Fitting a two-helix minibinder to a DUF1858 domain-containing protein

A surface that mixes oily side chains with charged and polar ones poses two problems at once. A binder must cover the nonpolar patches closely enough to exclude water, without stranding polar groups that need a partner. Such a surface is found on our target, a DUF1858 domain-containing protein from Bacteroidota, whose sequence here may represent a single domain.

Target: MEIDLQTKIADLLKFYPDLEDTLLELSPAFAKLRNPILRRTVAKVTSIQQAAKIAGISPSVMVQTLRKAAGLATVDSIETYENNQQEPMPEWFDETKITTRFDASPIINAGESPMQEILRLSKELQEGVIMELTAPFRPEPIIDILKSKGFKAWSNGGKSYFMK

Starting binder: QRLSRAERRLAERARELREALREILQQLKWSLEYEFEDDPEDGAISEEEAEEIFEEYDEFAESAVERFARALRRARRR

Co-folded model of the target and the binder:
């Protein structure tokens, strides 16, 4: 299994159970993963990038530490790995195909969930056109859910784009 | 009293941690609402399990903030 910034903690521990000790060495915050309910739920929505933010360490350092502990190859330079983390614009993206724009920021900032409205909009989206989602942070569960439904997804600059 | 450079870095770290935990909590609420599941196991959780998750997360957040607050107080005494 590949280990990168977008790898979820739950998947990491499913494929590499011994890395739980490595996580605990990185931060005591990861002691919560001993709770099986949290492992089944919170760990599914937490990426390595978010986990590094919680631990207060460089995301690149965390990825390299976990890859080394898993026996995977490490990159020659942490700088090279960090420069490659931004998603390039995909071939399917075309601004003229954006037919739906939804700003979830007011809902999220109010502490409410945008999920039902996003799912409704996604069901109404025609094939070959794009839905633009604006949010105050990368909406990892929403991206994962729509990808699991077959959507293509790309995020850039506080916006996420989805096409059937 | 004005904060030293070290104290300002600690305060910033505490704010960043609180914000990161709040974001994860919001995303957890979204996932529980949808019940997204890749495993063959039942993805639904009970109200009791949901309360346990939020209580443990709140306890972690309070503990982390208290540790940072103690570090700030020690730094001020010097």
């Amino acid at each position: 299994m590949e280990i990168d910034l977008q790898t979820k903690i739950a998947d990491l521990l499913k494929f590499y159970p011994d890395l739980e000790d490595t996580l605990l060495e990185l931060s005591p915050a990861f002691a919560k993963l001993r709770n099986p309910i949290l492992r089944r739920t919170v760990a599914k929505v937490t990426s390595i990038q978010q986990a590094a933010k919680i631990a207060g360490i460089s995301p690149s350092v965390m990825v390299q530490t976990l890859r080394k502990a898993a026996g995977l190859a490490t990159v020659d330079s942490i700088e090279t790995y960090e420069n490659n983390q931004q998603e390039p614009m995909p071939e399917w993206f075309d601004e003229t195909k954006i037919t739906t724009r939804f700003d979830a920021s007011p809902i999220i900032n109010a502490g409410e969930s945008p999920m039902q409205e996003i799912l409704r909009l996604s069901k109404e989206l025609q094939e070959g056109v794009i839905m633009e989602l604006t949010a105050p942070f990368r909406p990892e569960p929403i991206i994962d859910i729509l990808k699991s439904k077959g959507f293509k997804a790309w995020s850039n600059g506080g916006k996420s784009y989805f096409m059937k | 009293q004005r904060l030293s450079r070290a104290e300002r870095r600690l305060a910033e770290r505490a704010r960043e941690l609180r914000e990161a935990l709040r974001e994860i909590l919001q995303q957890l609420k979204w996932s529980l609402e949808y019940e997204f599941e890749d495993d063959p196991e039942d993805g639904a959780i009970s109200e009791e399990e949901a309360e346990e998750i939020f209580e443990e997360y709140d306890e972690f957040a309070e503990s982390a903030v208290e540790r940072f607050a103690r570090a700030l107080r020690r730094a001020r005494r010097r």

All structures described here, and every gain, loss or lack of change in binding, are computed rather than measured. The 78-residue binder begins without a reliably modelled position on the target. Edits always refer to the binder, and each variant is made from, and compared with, the best design so far.

The first variant, Q27->N/E33->R/I53->M, reduces predicted binding. It shortens an amide and reverses a charge in the first helix, and replaces a branched side chain with a flexible one in the second. Neither design docks convincingly, so contacts cannot explain the loss.

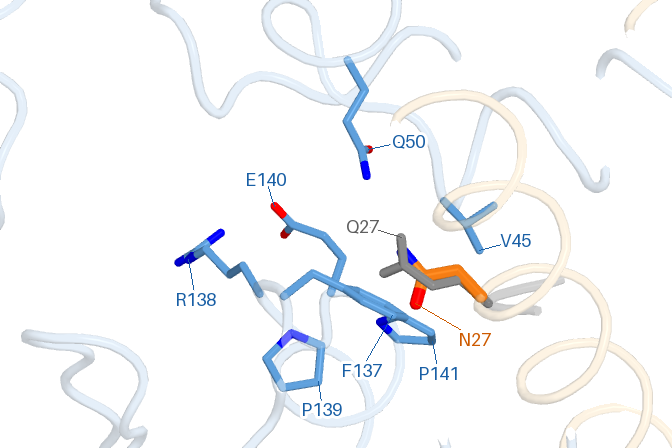
Q27->N near target V45, Q50 and F137 through P141, with the old side chain gray, the new one orange and target residues blue. Throughout, dashed lines are the polar contacts of just the one model drawn; the text goes by what most predictions agree on, which may be fewer bonds.

With Q26->T, predicted binding is essentially unchanged. Threonine is shorter than glutamine but still polar, and the binder's placement remains uncertain. The edit is not kept.

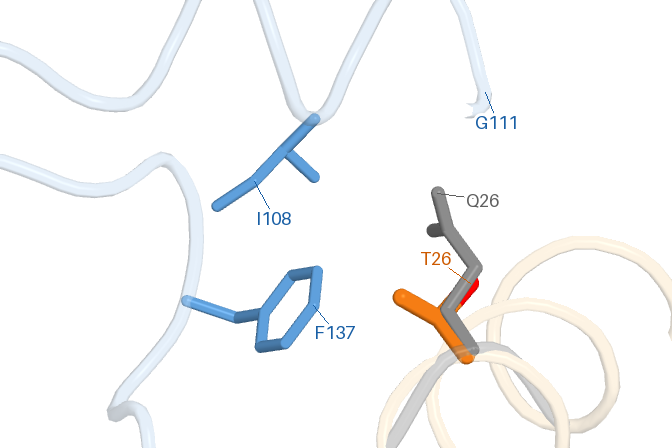
Q26->T with target I108, G111 and F137.

Y57->L also leaves predicted binding about where it was. Leucine, replacing an aromatic ring in the second helix, only grazes target V42. That touch brings no evident benefit, and tyrosine stays.

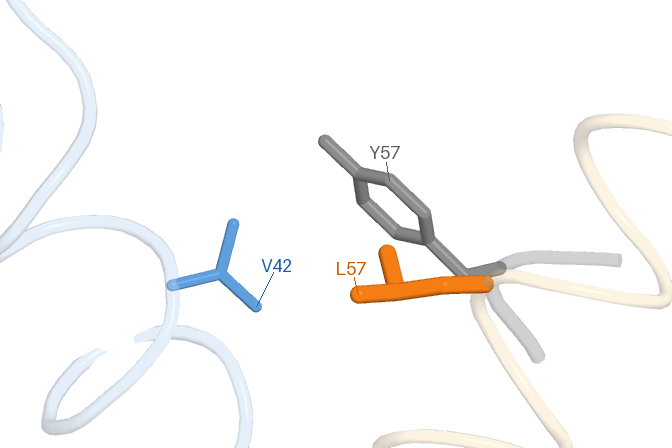
Y57->L with target V42.

Predicted binding is reduced by R13->F/Q27->M/F60->H. Two polar side chains become hydrophobic, while a phenyl ring becomes a more polar imidazole. With no dependable complex before or after, the loss cannot be traced to any contact.

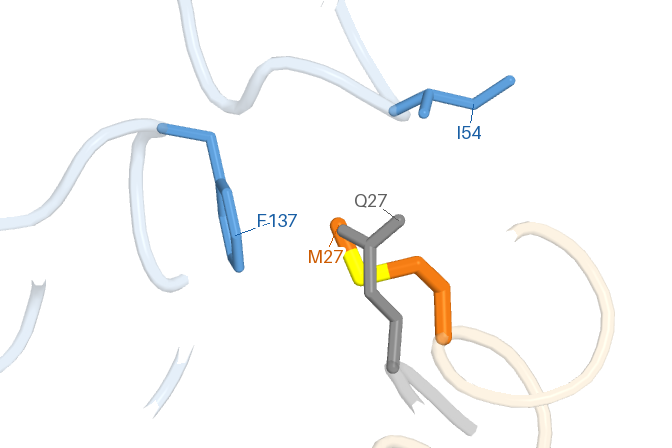
Q27->M with target I54 and F137, the old binder laid onto the new pose.

F68->M greatly improves predicted binding. The binder now takes up a defined position, although the methionine, in the second helix, merely brushes target G56. So little contact cannot explain the gain. Perhaps a slimmer, more flexible side chain lets the helices settle against the target. This variant becomes the best design so far.

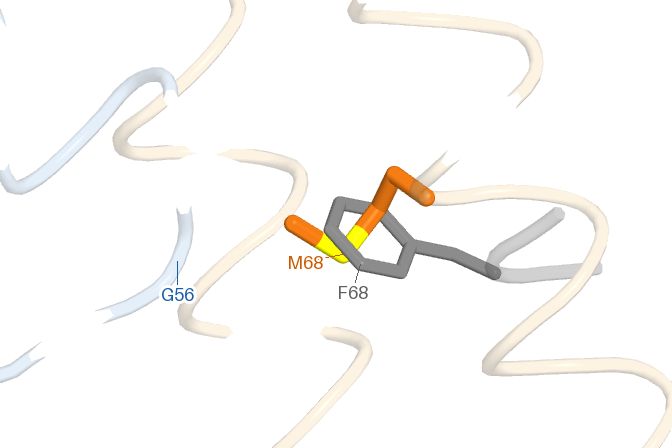
F68->M with target G56.

For L28->K/S31->N/D38->E, predicted binding is sharply reduced. Binder L28 had packed against target T41, S31 had lightly touched target V45 and P141, and D38 had no lasting partner. The variant loses its defined placement. A charge at a packing position is a plausible cause, though the edits are not separated.

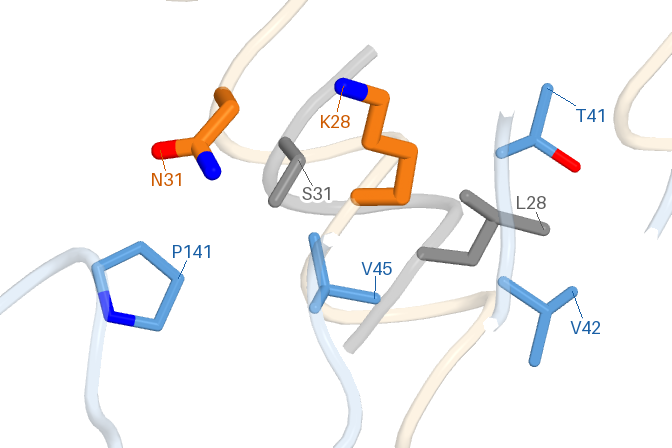
L28->K and S31->N with target T41, V42, V45 and P141.

Y57->W strongly reduces predicted binding. Tyrosine rests on target V42, and the larger tryptophan reaches target I54 as well. Binder R13 gains hydrogen bonds to the backbone of target K53 and I54, and binder E56 forms a salt bridge with target K32. However, binder E23 loses its hydrogen bond to target Q50, and binder R67 leaves target P28 and A29. The extra bulk may disturb the overall fit, so new contacts need not mean a better interface.

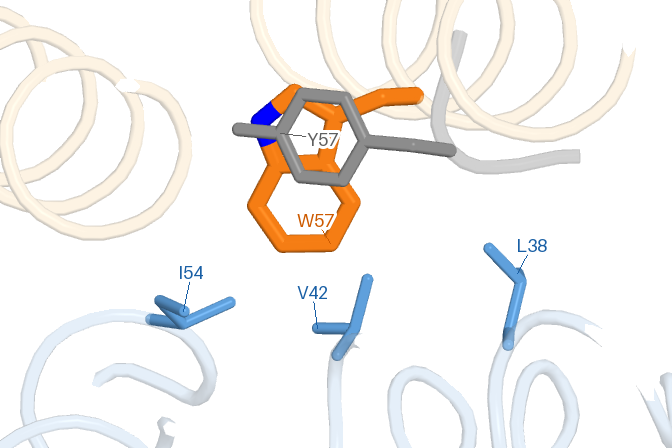
Y57->W with target L38, V42 and I54.

R13->E/A20->Q/E56->P brings another large reduction in predicted binding. Binder position 13 loses its hydrogen bond to the backbone of target G56, and position 20 no longer packs on target Q50 and K53. Proline retains contact with target I37 and L38, but cannot reproduce glutamate's hydrogen bond to target N35, and it tends to distort helices. The binder shifts, its L17 leaving target I54 and its L28 gaining target V45 and T46. Any of the edits could contribute.

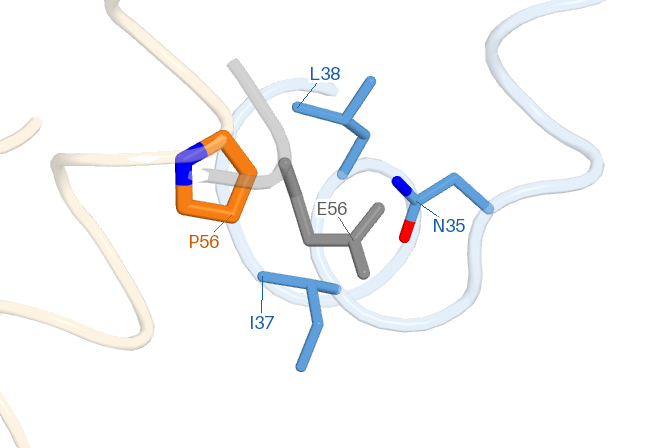
E56->P with target N35, I37 and L38.

E16->A alone leaves predicted binding much reduced. The glutamate, in the first helix, lies against target K53, and without it the complex becomes uncertain. Alanine probably lacks both the reach to cover the lysine and the negative charge to complement it, although no salt bridge is modelled there.

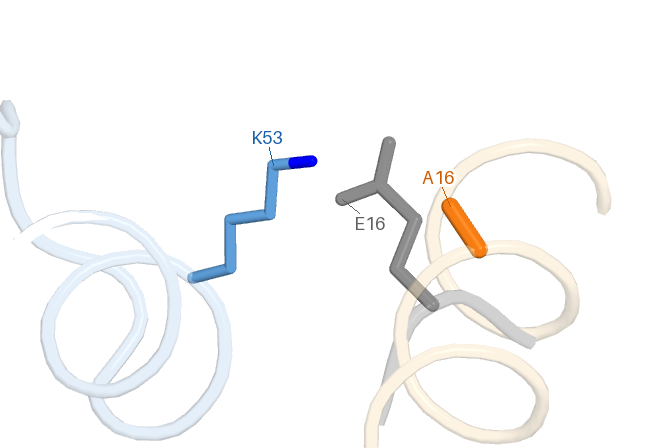
E16->A with target K53.

With F60->T, predicted binding falls steeply. Binder F60 packs against target K32, L38 and I54, whereas the threonine variant has no reliable placement. A small, polar side chain presumably cannot fill the space among these aliphatic groups.

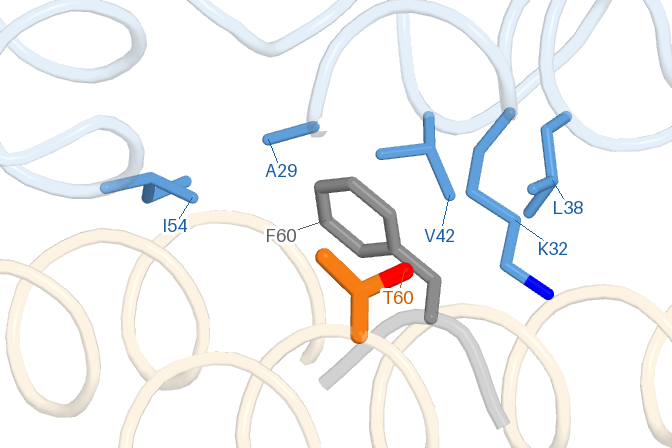
F60->T with target A29, K32, L38, V42 and I54, the variant laid onto the earlier design's pose.

E23->I/L28->Y/S31->N heavily reduces predicted binding. Binder E23 had hydrogen-bonded to target Q50 and packed on target F137, and isoleucine cannot make that bond. Tyrosine adds bulk where leucine met target T41, as does asparagine beside target V45 and P141. The docking becomes uncertain. Both variants that change positions 28 and 31 fare badly, but neither isolates a cause.

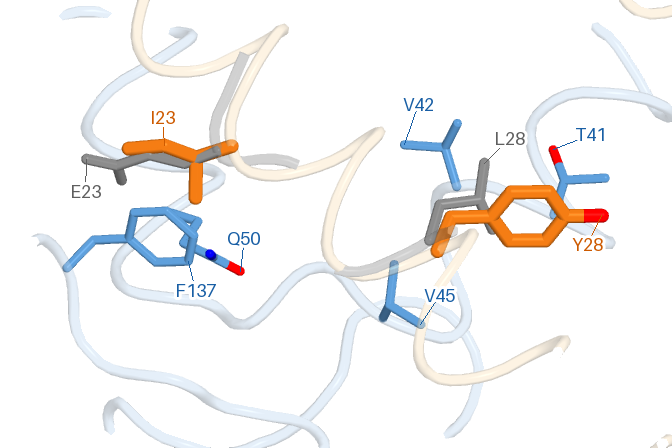
L28->Y and E23->I with target T41, V42, V45, Q50 and F137.

Predicted binding is also greatly reduced by F60->M. Methionine is hydrophobic and fairly large, yet the packing on target K32, L38 and I54 gives way to an unsettled complex. Together with the threonine result, this suggests that the site needs the broad, rigid shape of the phenyl ring.

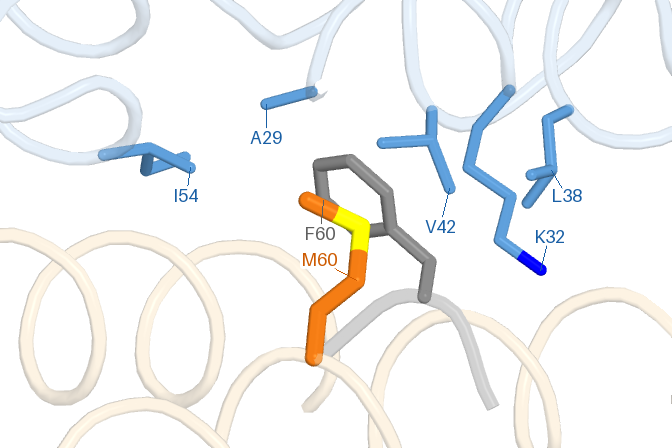
F60->M with target A29, K32, L38, V42 and I54, the variant laid onto the earlier design's pose.

I24->Q produces a large reduction in predicted binding. Isoleucine, in the first helix, packs on target T46 and Q50. Glutamine hydrogen-bonds to T46 and packs on it and target I54. Neighbouring contacts rearrange: binder L28 gains target V42, but the bond from binder E23 to target Q50 disappears, as does binder R67's contact with target P28. The new hydrogen bond probably does not repay the cost of burying an amide in place of a hydrocarbon.

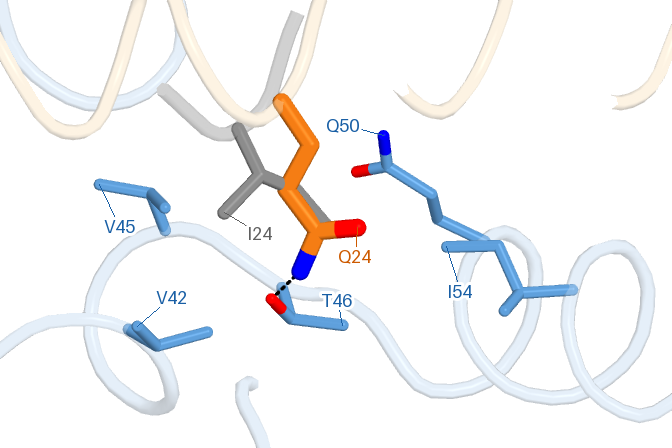
I24->Q with target V42, V45, T46, Q50 and I54.

R67->H improves predicted binding. Arginine touched target P28 and A29, while histidine touches only P28. Elsewhere, binder Q26 gains packing on target F137, and binder Q27 loses a hydrogen bond to the backbone of target E140. These exchanges do not clearly explain the gain, though a compact ring may suit the proline better than a long, charged chain. H67 joins M68 in the best design so far.

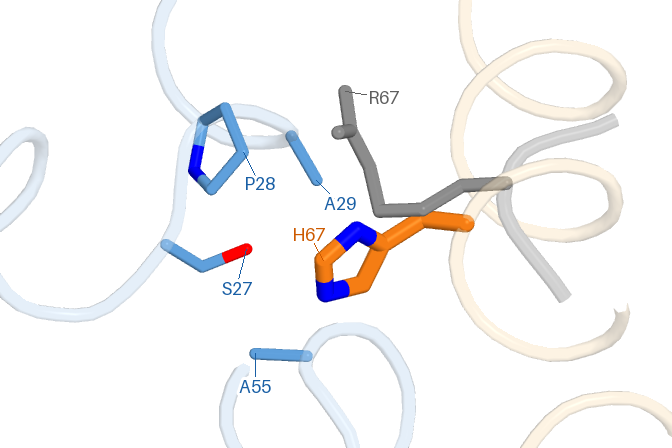
R67->H with target S27, P28, A29 and A55.

Predicted binding is improved by A11->L/I53->A/S63->I. Binder position 11 has no steady contact before or after. Alanine at 53 keeps target T41 but gives up target I37, which binder E49 now packs against while forming a salt bridge with target R40. Serine at 63 touched only target K32, whereas isoleucine also covers target P28 and A29. Binder Q27 gains packing on target E140. Better coverage of nonpolar surface is a reasonable explanation, but no single edit can take the credit. All three are carried forward.

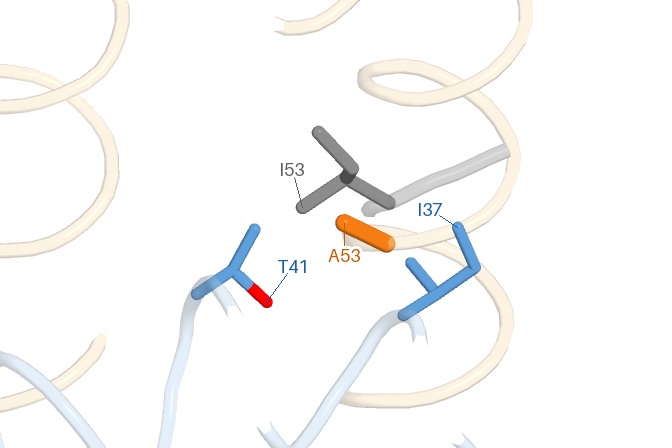
I53->A with target I37 and T41.

A20->E/E35->W/E56->D reduces predicted binding severely. Binder A20 had packed on target K53, and E35 had just grazed target K44. Binder E56 had formed a salt bridge with target K32, hydrogen-bonded to target N35, and packed on N35 and L38. With two side chains enlarged and one shortened, the binder has no dependable position, and this comparison cannot apportion the loss.

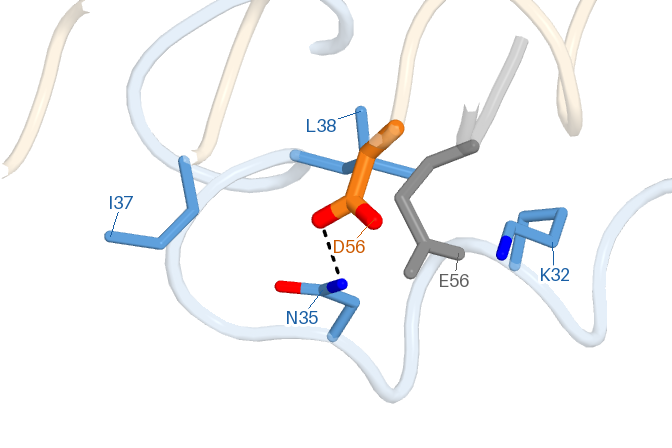
E56->D with target K32, N35, I37 and L38.

On its own, E56->D greatly reduces predicted binding. The placement again becomes uncertain, so this edit is sufficient for a large loss, and the effects of A20->E and E35->W remain unknown. Aspartate keeps the charge but is one methylene shorter and less suited to a helix. Glutamate's length probably lets it reach target K32 and N35 while lying against target L38.

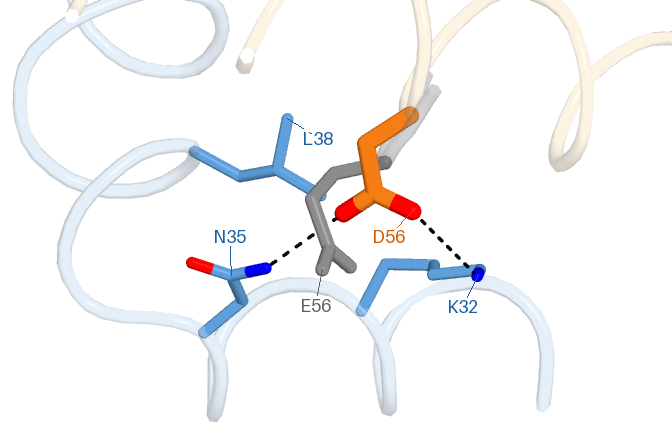
E56->D with target K32, N35 and L38.

The best design overall carries A11->L/I53->A/S63->I/R67->H/F68->M. Its predicted binding is greatly improved over the start, and its interface is modelled with confidence.

Final binder: QRLSRAERRLLERARELREALREILQQLKWSLEYEFEDDPEDGAISEEEAEEAFEEYDEFAEIAVEHMARALRRARRR

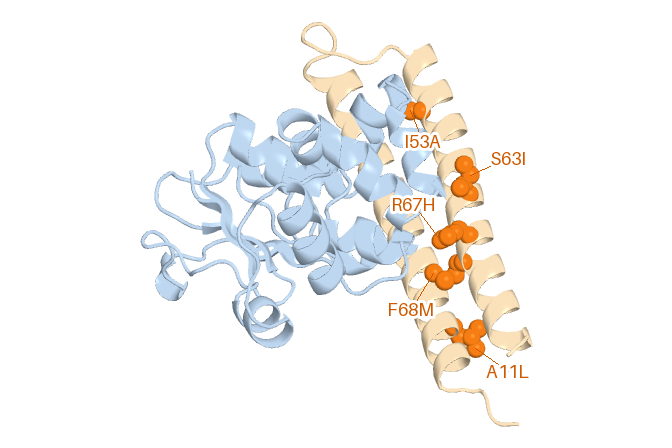
The final complex, with the target pale blue, the binder pale orange and side chains that differ from the start as orange spheres.

The predictions favor a closely fitted hydrophobic centre with polar side chains of the right length around it. On the binder, that means phenylalanine at 60 against target A29, F30, K32 and I54, isoleucine at 24 against target T46, Q50 and I54, and tyrosine rather than tryptophan at 57 against target V42. Glutamate is favored at 16, beside target K53, and at 56, beside target K32 and N35. Methionine at 68 and histidine at 67 are each supported individually, while L11, A53 and I63 are supported only as a set.

Other modelled contacts are not tested singly. Binder W30 nestles among target I108, M115, F137, P141 and I142, and binder Y34 covers target M115, L119, I145 and K149, suggesting a role for large aromatics there. Binder L17 and L21 pack on target I54, and binder E23, E49 and E59 pair with target Q50, R40 and K32, respectively. The predictions argue against shortening the glutamates at 16 and 56, replacing the ring at 60, or accepting extra bulk or a buried amide just because it adds a contact.